Mutating a minibinder against a CdiI immunity protein domain

The target was a CdiI immunity protein domain-containing protein from Actinomycetes.

Target sequence: MTADPRAELLAVFDDLRALLSQPDNDFSWSSWFGADDALAEVDEISAAIRAARTAADLPKFEIRSLFVPTGPVQEVSLSSGWGARFLTLADRCDAALEATS

Starting binder: NPIVTRVHARILQLAAEAARVGTLAAEVQMIKDAIDVIEDGIEEAEDEIGVETDGEDLADHQQALADLQDYELVYRWRLRKYEAAYAEELAQ

The two are predicted to dock like this:
């Protein structure tokens, strides 16, 4: 397990940001209005992760809500063809969140 | 493709109901029900492929089938993870 789950969460969100930045993503089935909307939410959550001083400060509800089954990341990944990468990100995210508890 | 669109809309309805209940058990059941919806869509796409004679419409149905098969793989992976979490919850 990593020595710093916050650092792992930030790494997951960096990788997610890169995937959502790809020009060929299809956002039409997501709650996001497009790439700018998706990146704004990812950046807001990343900033909250960086600002957290303790595990209790982490924006865990917002993180989990992003990655739930039928959530916006899963749906964009399926409509955009990177479902396998999504599964890897979701597993990493879950592991990091578990390490904080 | 209208098959994929209907599958997606149905899954969103199931997800909204599961979110209202808010338990891990409801989430697991929602994923199982979503897989059933996807499998029904796969069967429908296979049926359309079997009777379609227009080349462009055939290719569209074949793409829908491939998309639904990818959907099922993702949902089955998520199901295994969520079932394991629920089984652990019951053991405690």
């Amino acid at each position: 397990m990593t020595a710093d789950p916050r650092a792992e969460l930030l790494a997951v969100f960096d990788d997610l940001r890169a995937l959502l930045s790809q020009p060929d993503n299809d956002f039409s089935w997501s709650s996001w209005f497009g790439a700018d909307d998706a990146l704004a939410e990812v950046d807001e959550i990343s900033a909250a992760i960086r600002a957290a001083r303790t595990a209790a400060d982490l924006p865990k509800f917002e993180i989990r809500s992003l990655f739930v089954p039928t959530g916006p990341v899963q749906e964009v990944s399926l409509s955009s063809g990177w479902g396998a990468r999504f599964l890897t990100l979701a597993d990493r995210c879950d592991a990091a969140l578990e390490a904080t508890s | 493709n209208p098959i994929v669109t209907r599958v997606h809309a149905r899954i969103l309805q199931l997800a909204a109901e599961a979110a209202r209940v808010g338990t891990l058990a409801a989430e697991v059941q929602m994923i199982k029900d979503a897989i059933d919806v996807i499998e029904d869509g796969i069967e429908e796409a296979e049926d359309e492929i079997g009777v379609e004679t227009d080349g462009e419409d055939l290719a569209d149905h074949q793409q829908a089938l491939a998309d639904l098969q990818d959907y099922e793989l993702v949902y089955r992976w998520r199901l295994r993870k969520y079932e394991a979490a629920y089984a652990e919850e019951l053991a405690q």

Every structure and binding outcome described here was predicted by computation, and none was measured.

1. Y75R was predicted to weaken binding greatly, so the starting design remained the baseline. Tyr75, on the binder's third helix, had rested against target Thr70 and hydrogen-bonded to target Gln74 and Glu75. With arginine, the binder could not be placed reliably, suggesting that a flexible, charged chain was a poor substitute for a rigid ring tipped with a hydroxyl.

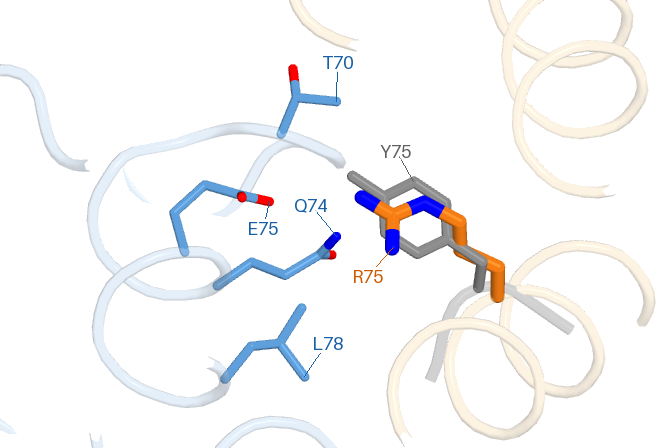
Y75R laid onto the earlier pose near target Thr70, Gln74 and Glu75, with the old side chain gray, the new one orange and target residues blue. The close-ups each come from a single predicted structure, whose polar contacts are dashed; some don't hold up in repeat predictions, and the text doesn't count them.

2. E27I/V74A/K81I underperformed badly in silico and was dropped. Binder Glu27 had only grazed target Pro69, but Val74 had nestled among target Gln74, Leu78, Gly83, Phe86 and Leu87, and Lys81 had formed a salt bridge with target Asp91. No dependable complex emerged. Lost nonpolar packing and lost charge pairing were both plausible causes.

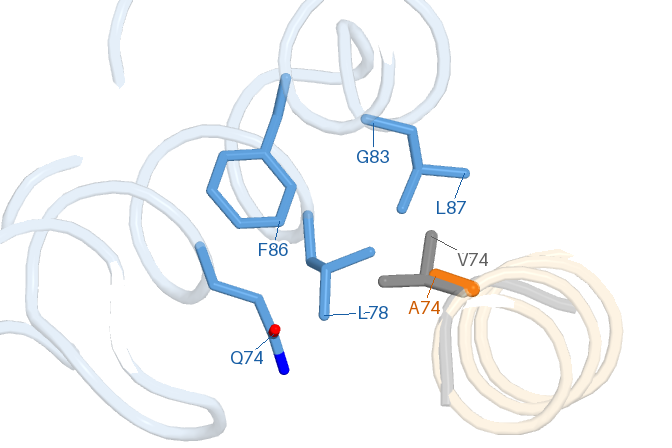
V74A laid onto the earlier pose among target Gln74, Leu78, Gly83, Phe86 and Leu87.

3. V4D left predicted binding about the same and was not kept. Val4, on the binder's first helix, had leaned on target Trp29, whereas aspartate made no lasting contact. That hydrophobic touch apparently contributed little.

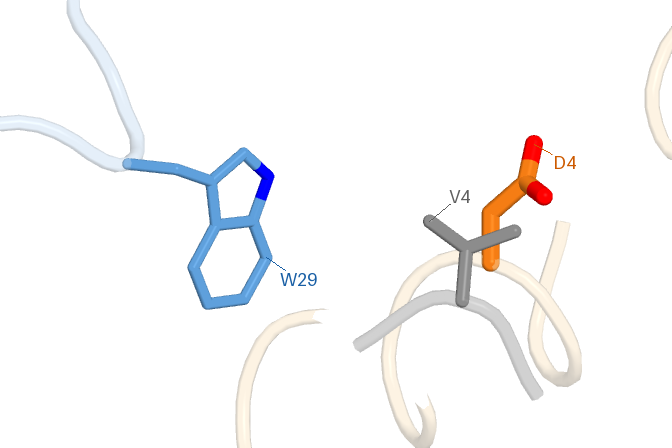
V4D beside target Trp29.

4. R78T performed about as well as the baseline in silico and was not adopted. Binder Arg78 had hydrogen-bonded to target Gln74 and the Phe67 backbone while lying against Pro69, Phe86 and Leu87. Threonine kept only the Pro69 contact, and packing on target Thr70 was lost elsewhere. New contacts may have compensated: binder Leu73 reached target Leu87, and binder Trp77 reached target Phe86 and Ala90.

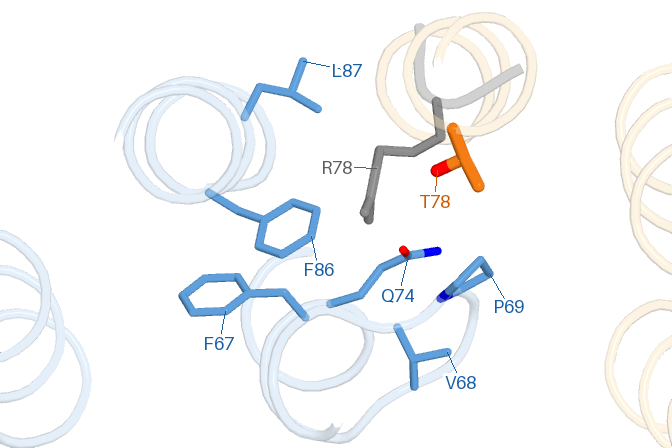
R78T with target Phe67, Pro69, Gln74, Phe86 and Leu87.

5. With Y82E, the design was predicted to bind more weakly, and the baseline stood. Binder Tyr82 had covered target Pro69, and the variant had no trustworthy pose. Aromatic rings stack well on proline, so glutamate probably removed a useful nonpolar surface.

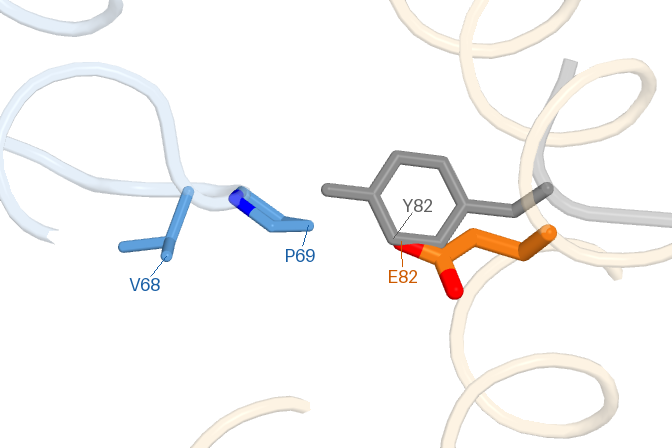
Y82E near target Val68 and Pro69.

6. A15I was predicted to weaken binding sharply and was discarded. Ala15, on the binder's first helix, had sat against target Thr70. The variant could not be positioned with confidence, perhaps because branched isoleucine needed more room than this spot offered.

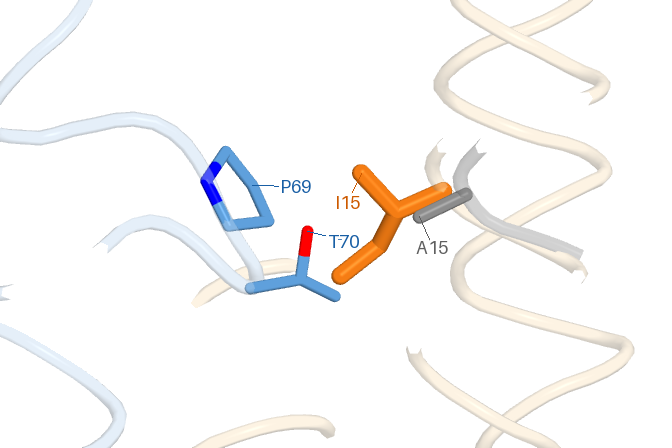
A15I laid onto the earlier pose beside target Pro69 and Thr70.

7. V74Q underperformed by a wide margin in silico, leaving the baseline unchanged. Binder Val74 had occupied the largely hydrophobic patch around target Leu78, Phe86 and Leu87, and no convincing complex formed with glutamine. Burying a longer, polar side chain there was probably costly, since an amide gives up its bonds to water.

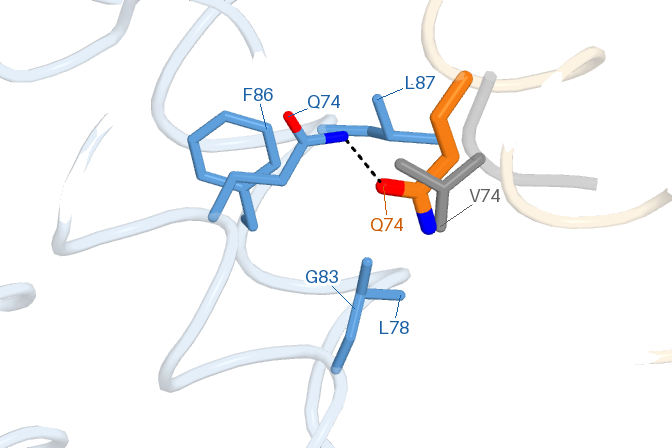
V74Q among target Gln74, Leu78, Gly83, Phe86 and Leu87.

8. W77S was predicted to strengthen binding and became the baseline. Binder Trp77 had touched target Leu87 and hydrogen-bonded to target Asp91. Serine retained the Leu87 contact but lost the hydrogen bond, so the contacts did not explain the gain.

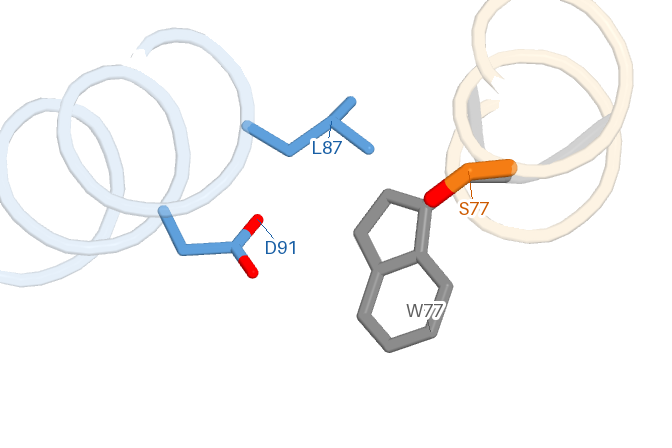
W77S beside target Leu87 and Asp91.

9. The T5D/E27S/R78W variant was predicted to bind more weakly and was set aside. Binder position 5 lost its contact with target Trp29, and position 27 its faint touch on target Val68 and Pro69. Trp78 lay against target Phe67, Val68, Pro69 and Phe86 and still bonded to Gln74, but lacked arginine's backbone bond. Despite gains elsewhere, binder Ala15, Met30 and Ile31 came away from the target's Pro69–Thr70 loop. The bulky indole may have displaced them, though it was not tested alone.

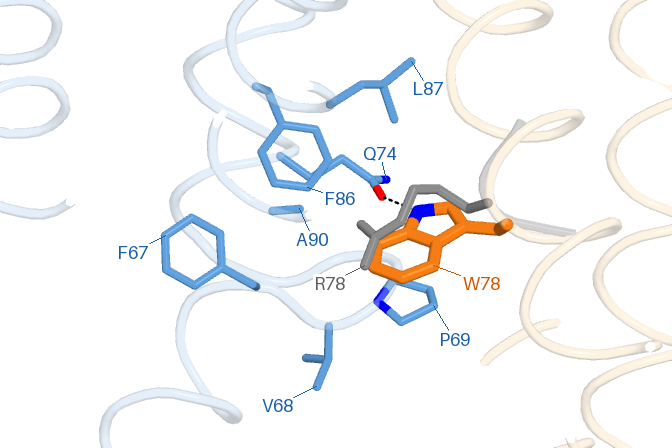
R78W with target Phe67, Val68, Pro69, Gln74 and Phe86.

10. H8F/Y75S/R78Y underperformed severely in silico and was rejected. Binder His8 had rested on target Trp29, Tyr75 had bonded to target Gln74 and Glu75, and Arg78 to target Gln74 and the Phe67 backbone. The variant's placement was uncertain. Given step 1, removing Tyr75 was a likely contributor.

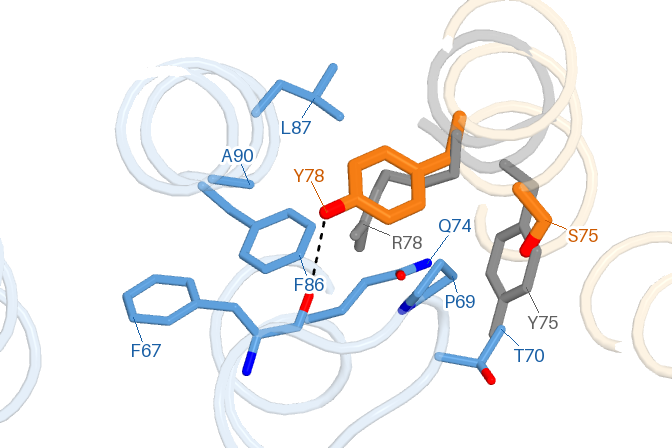
R78Y and Y75S near target Phe67, Pro69, Thr70 and Gln74.

11. E27D/Y71F/R78H outperformed the baseline in silico, and all three mutations were carried forward. Binder Asp27 made no stable contact, while Phe71 kept tyrosine's packing on target Leu78 and added target Trp29. His78 held on to target Pro69, Phe86 and the Gln74 hydrogen bond, giving up Phe67 and Leu87. Elsewhere, binder His8 bonded to target Glu75, and binder Leu12 replaced Ala15, Met30 and Tyr75 against target Thr70. The helices seemed to have resettled, and no single mutation could take the credit.

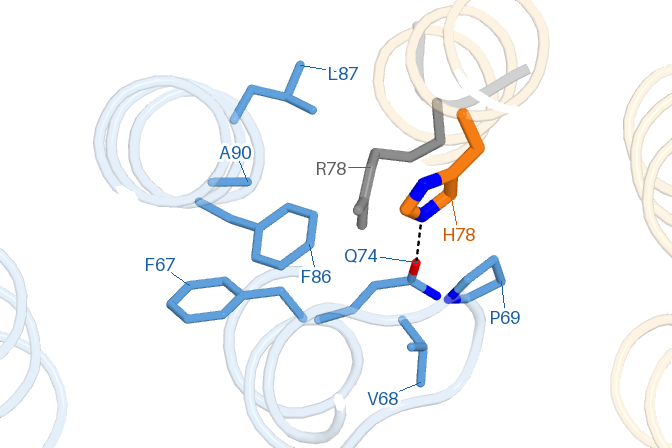
R78H with target Phe67, Pro69, Gln74, Phe86 and Leu87.

12. D70Y/K81E was predicted to weaken binding drastically and was not retained. Binder Asp70 had merely brushed target Leu78, Gly81 and Gly83, whereas Lys81 had formed salt bridges with target Asp91 and Asp94. No reliable pose was found. Glutamate would probably be repelled by those aspartates, although the added bulk at position 70 could also have mattered.

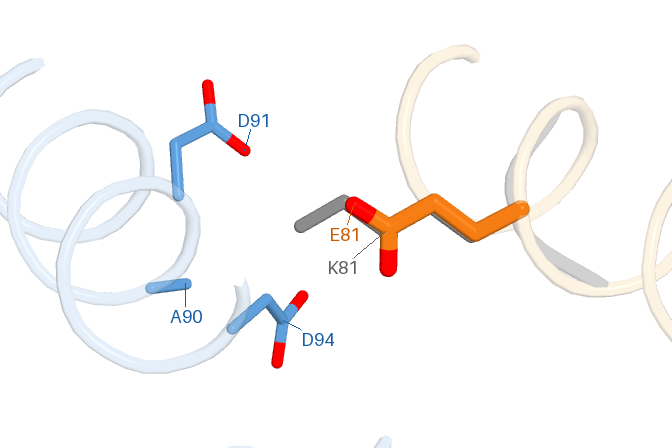
K81E laid onto the earlier pose near target Ala90, Asp91 and Asp94.

13. With L12M/A15S/H78W, the design was predicted to bind far more weakly, so the baseline held. Binder Leu12 had pressed on target Thr70, Ala15 had skimmed it, and His78 had engaged target Pro69, Gln74 and Phe86. The variant gave no credible complex. As in step 9, tryptophan may have crowded the target loop, but all three mutations bordered it.

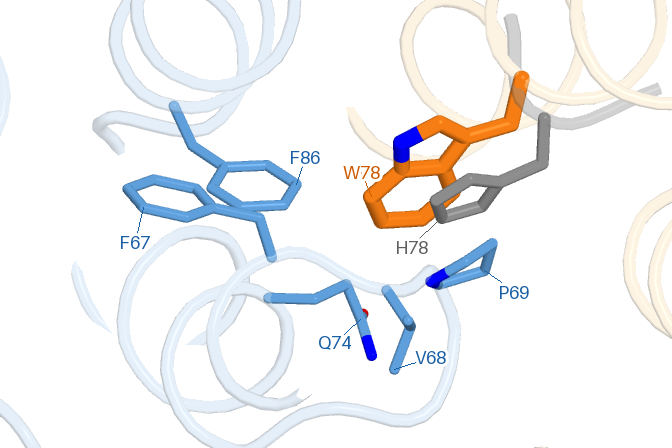
H78W beside target Phe67, Val68, Pro69, Gln74 and Phe86.

14. F71V/H78Q made little difference to predicted binding and was not carried forward. Binder Val71 still reached target Trp29 and Leu78. Gln78 kept target Pro69 and the Gln74 hydrogen bond, trading Phe86 for a bond to the Phe67 backbone. Both replacements appeared to do much the same job as their predecessors.

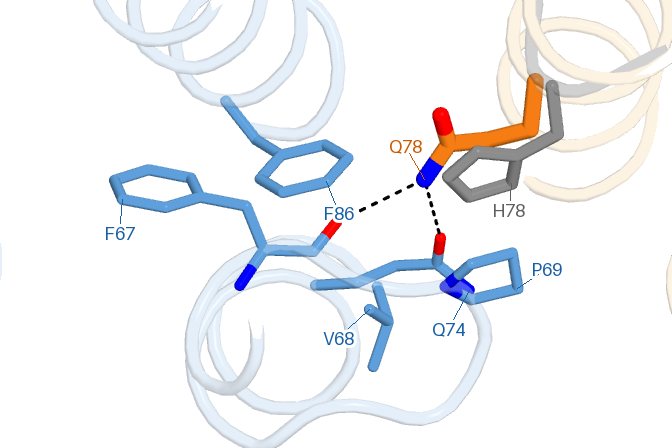
H78Q with target Phe67, Pro69, Gln74 and Phe86.

15. The S77Y variant was predicted to bind more tightly and took over as the baseline. Where binder Ser77 had touched only target Leu87, tyrosine spread across Phe86, Leu87 and Ala90 and hydrogen-bonded to Asp94 on the same target helix. This apparently outweighed losses that included the salt bridge from binder Lys81 to target Asp91. Since serine had beaten tryptophan here, ring shape and hydroxyl placement probably mattered more than bulk.

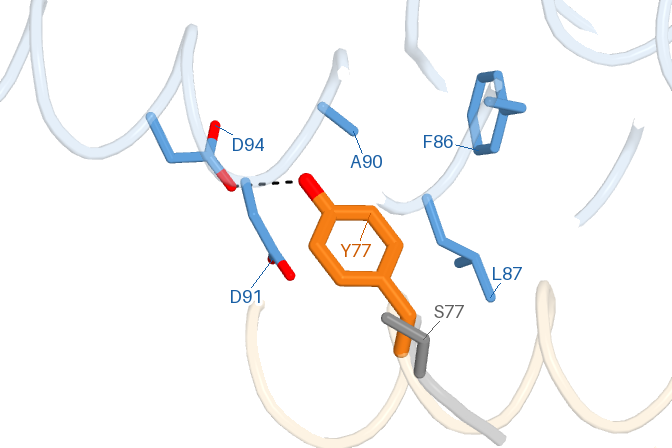
S77Y against target Phe86, Leu87, Ala90 and Asp94.

16. V74W/H78F/K81R underperformed heavily in silico and was dropped. Binder Trp74 reached target Ser77, Leu78 and Gly83 but left Leu87. Phe78 could not supply histidine's hydrogen bond to target Gln74, and Arg81, though still paired with target Asp94, approached the like charge of target Arg64. Binder Val4 and Phe71 also lost target Trp29. Any of these changes might have offset tryptophan's broader contact.

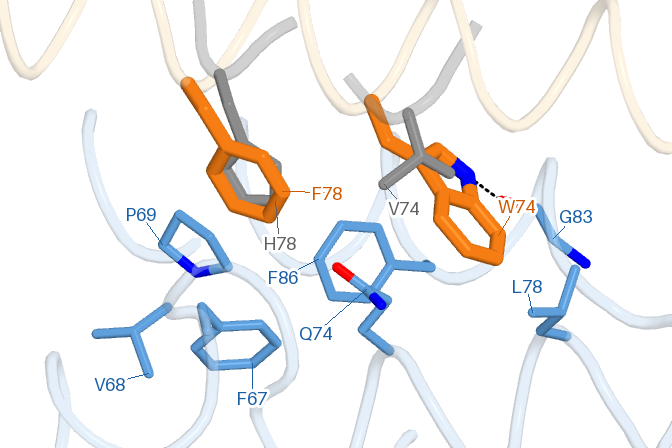
V74W and H78F among target Pro69, Gln74, Leu78, Gly83 and Phe86.

17. T5D/D70Q was predicted to strengthen binding, and both mutations joined the baseline. Binder position 5 went from no persistent contact to a glancing one with target Trp29. Gln70 hydrogen-bonded to the backbone of target Gly83, which aspartate had scarcely reached. The longer, neutral amide offered the likelier explanation, but neither mutation was isolated.

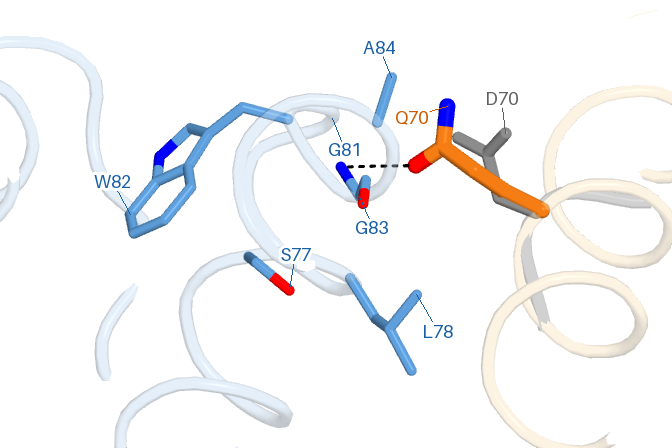
D70Q near target Leu78, Gly81, Trp82 and Gly83.

18. K81Q underperformed in silico and was not kept. Binder Lys81 had lain against target Asp94 in a salt bridge, whereas glutamine hardly touched it. New contacts from binder Tyr77 to the target Ala90 backbone and from binder His78 to target Phe86 apparently did not make up for the missing charge.

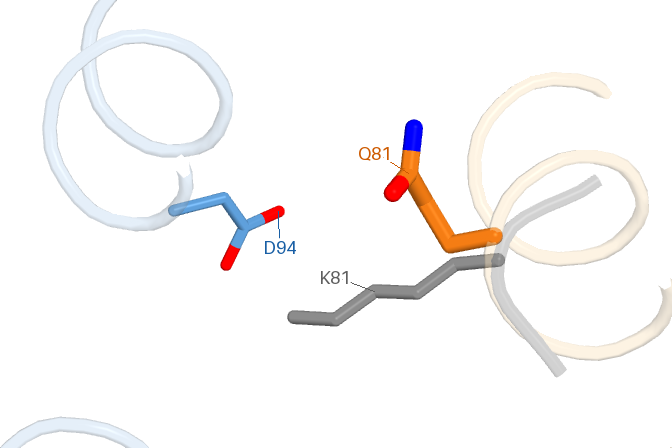
K81Q beside target Asp94.

The best design came from step 17 and carried T5D/E27D/D70Q/Y71F/W77Y/R78H. It was predicted to bind far more tightly than the start, with a confidently modelled interface.

Final binder: NPIVDRVHARILQLAAEAARVGTLAADVQMIKDAIDVIEDGIEEAEDEIGVETDGEDLADHQQALADLQQFELVYRYHLRKYEAAYAEELAQ

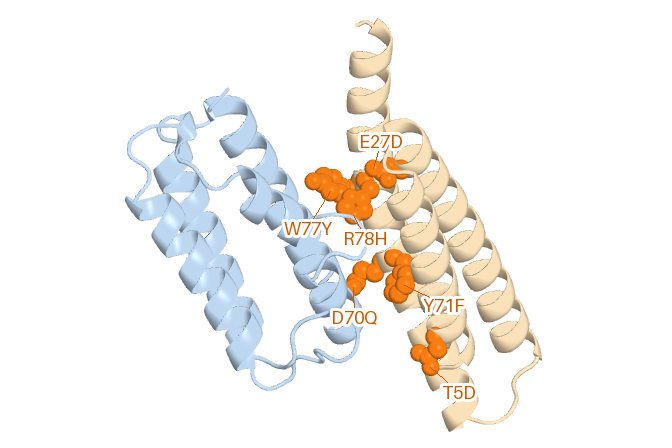
The final complex, with the target pale blue, the binder pale orange and side chains that differ from the start as orange spheres.

The predictions favored a binder whose third helix carried most of the interface. On that helix, they favored a compact, hydrophobic Val74 against target Phe86 and Leu87, and Tyr75 hydrogen-bonded to target Gln74. They also favored Tyr77 reaching across target Leu87 and Ala90 to Asp94, a positive Lys81 beside that aspartate, and aromatic Tyr82 on target Pro69. Binder Gln70 at the target Gly83 backbone, Phe71 on target Trp29 and Leu78, and His78 at target Gln74 were supported only in combination with other mutations. Binder position 78 accepted several polar side chains, and position 4 tolerated aspartate.

The predictions disfavored glutamine at binder position 74, arginine at 75, glutamate at 82, isoleucine at 15 and loss of the positive charge at 81. Alanine or tryptophan at 74, and rings larger than histidine at 78, appeared only in underperforming combinations, which made them suspect without establishing their individual cost.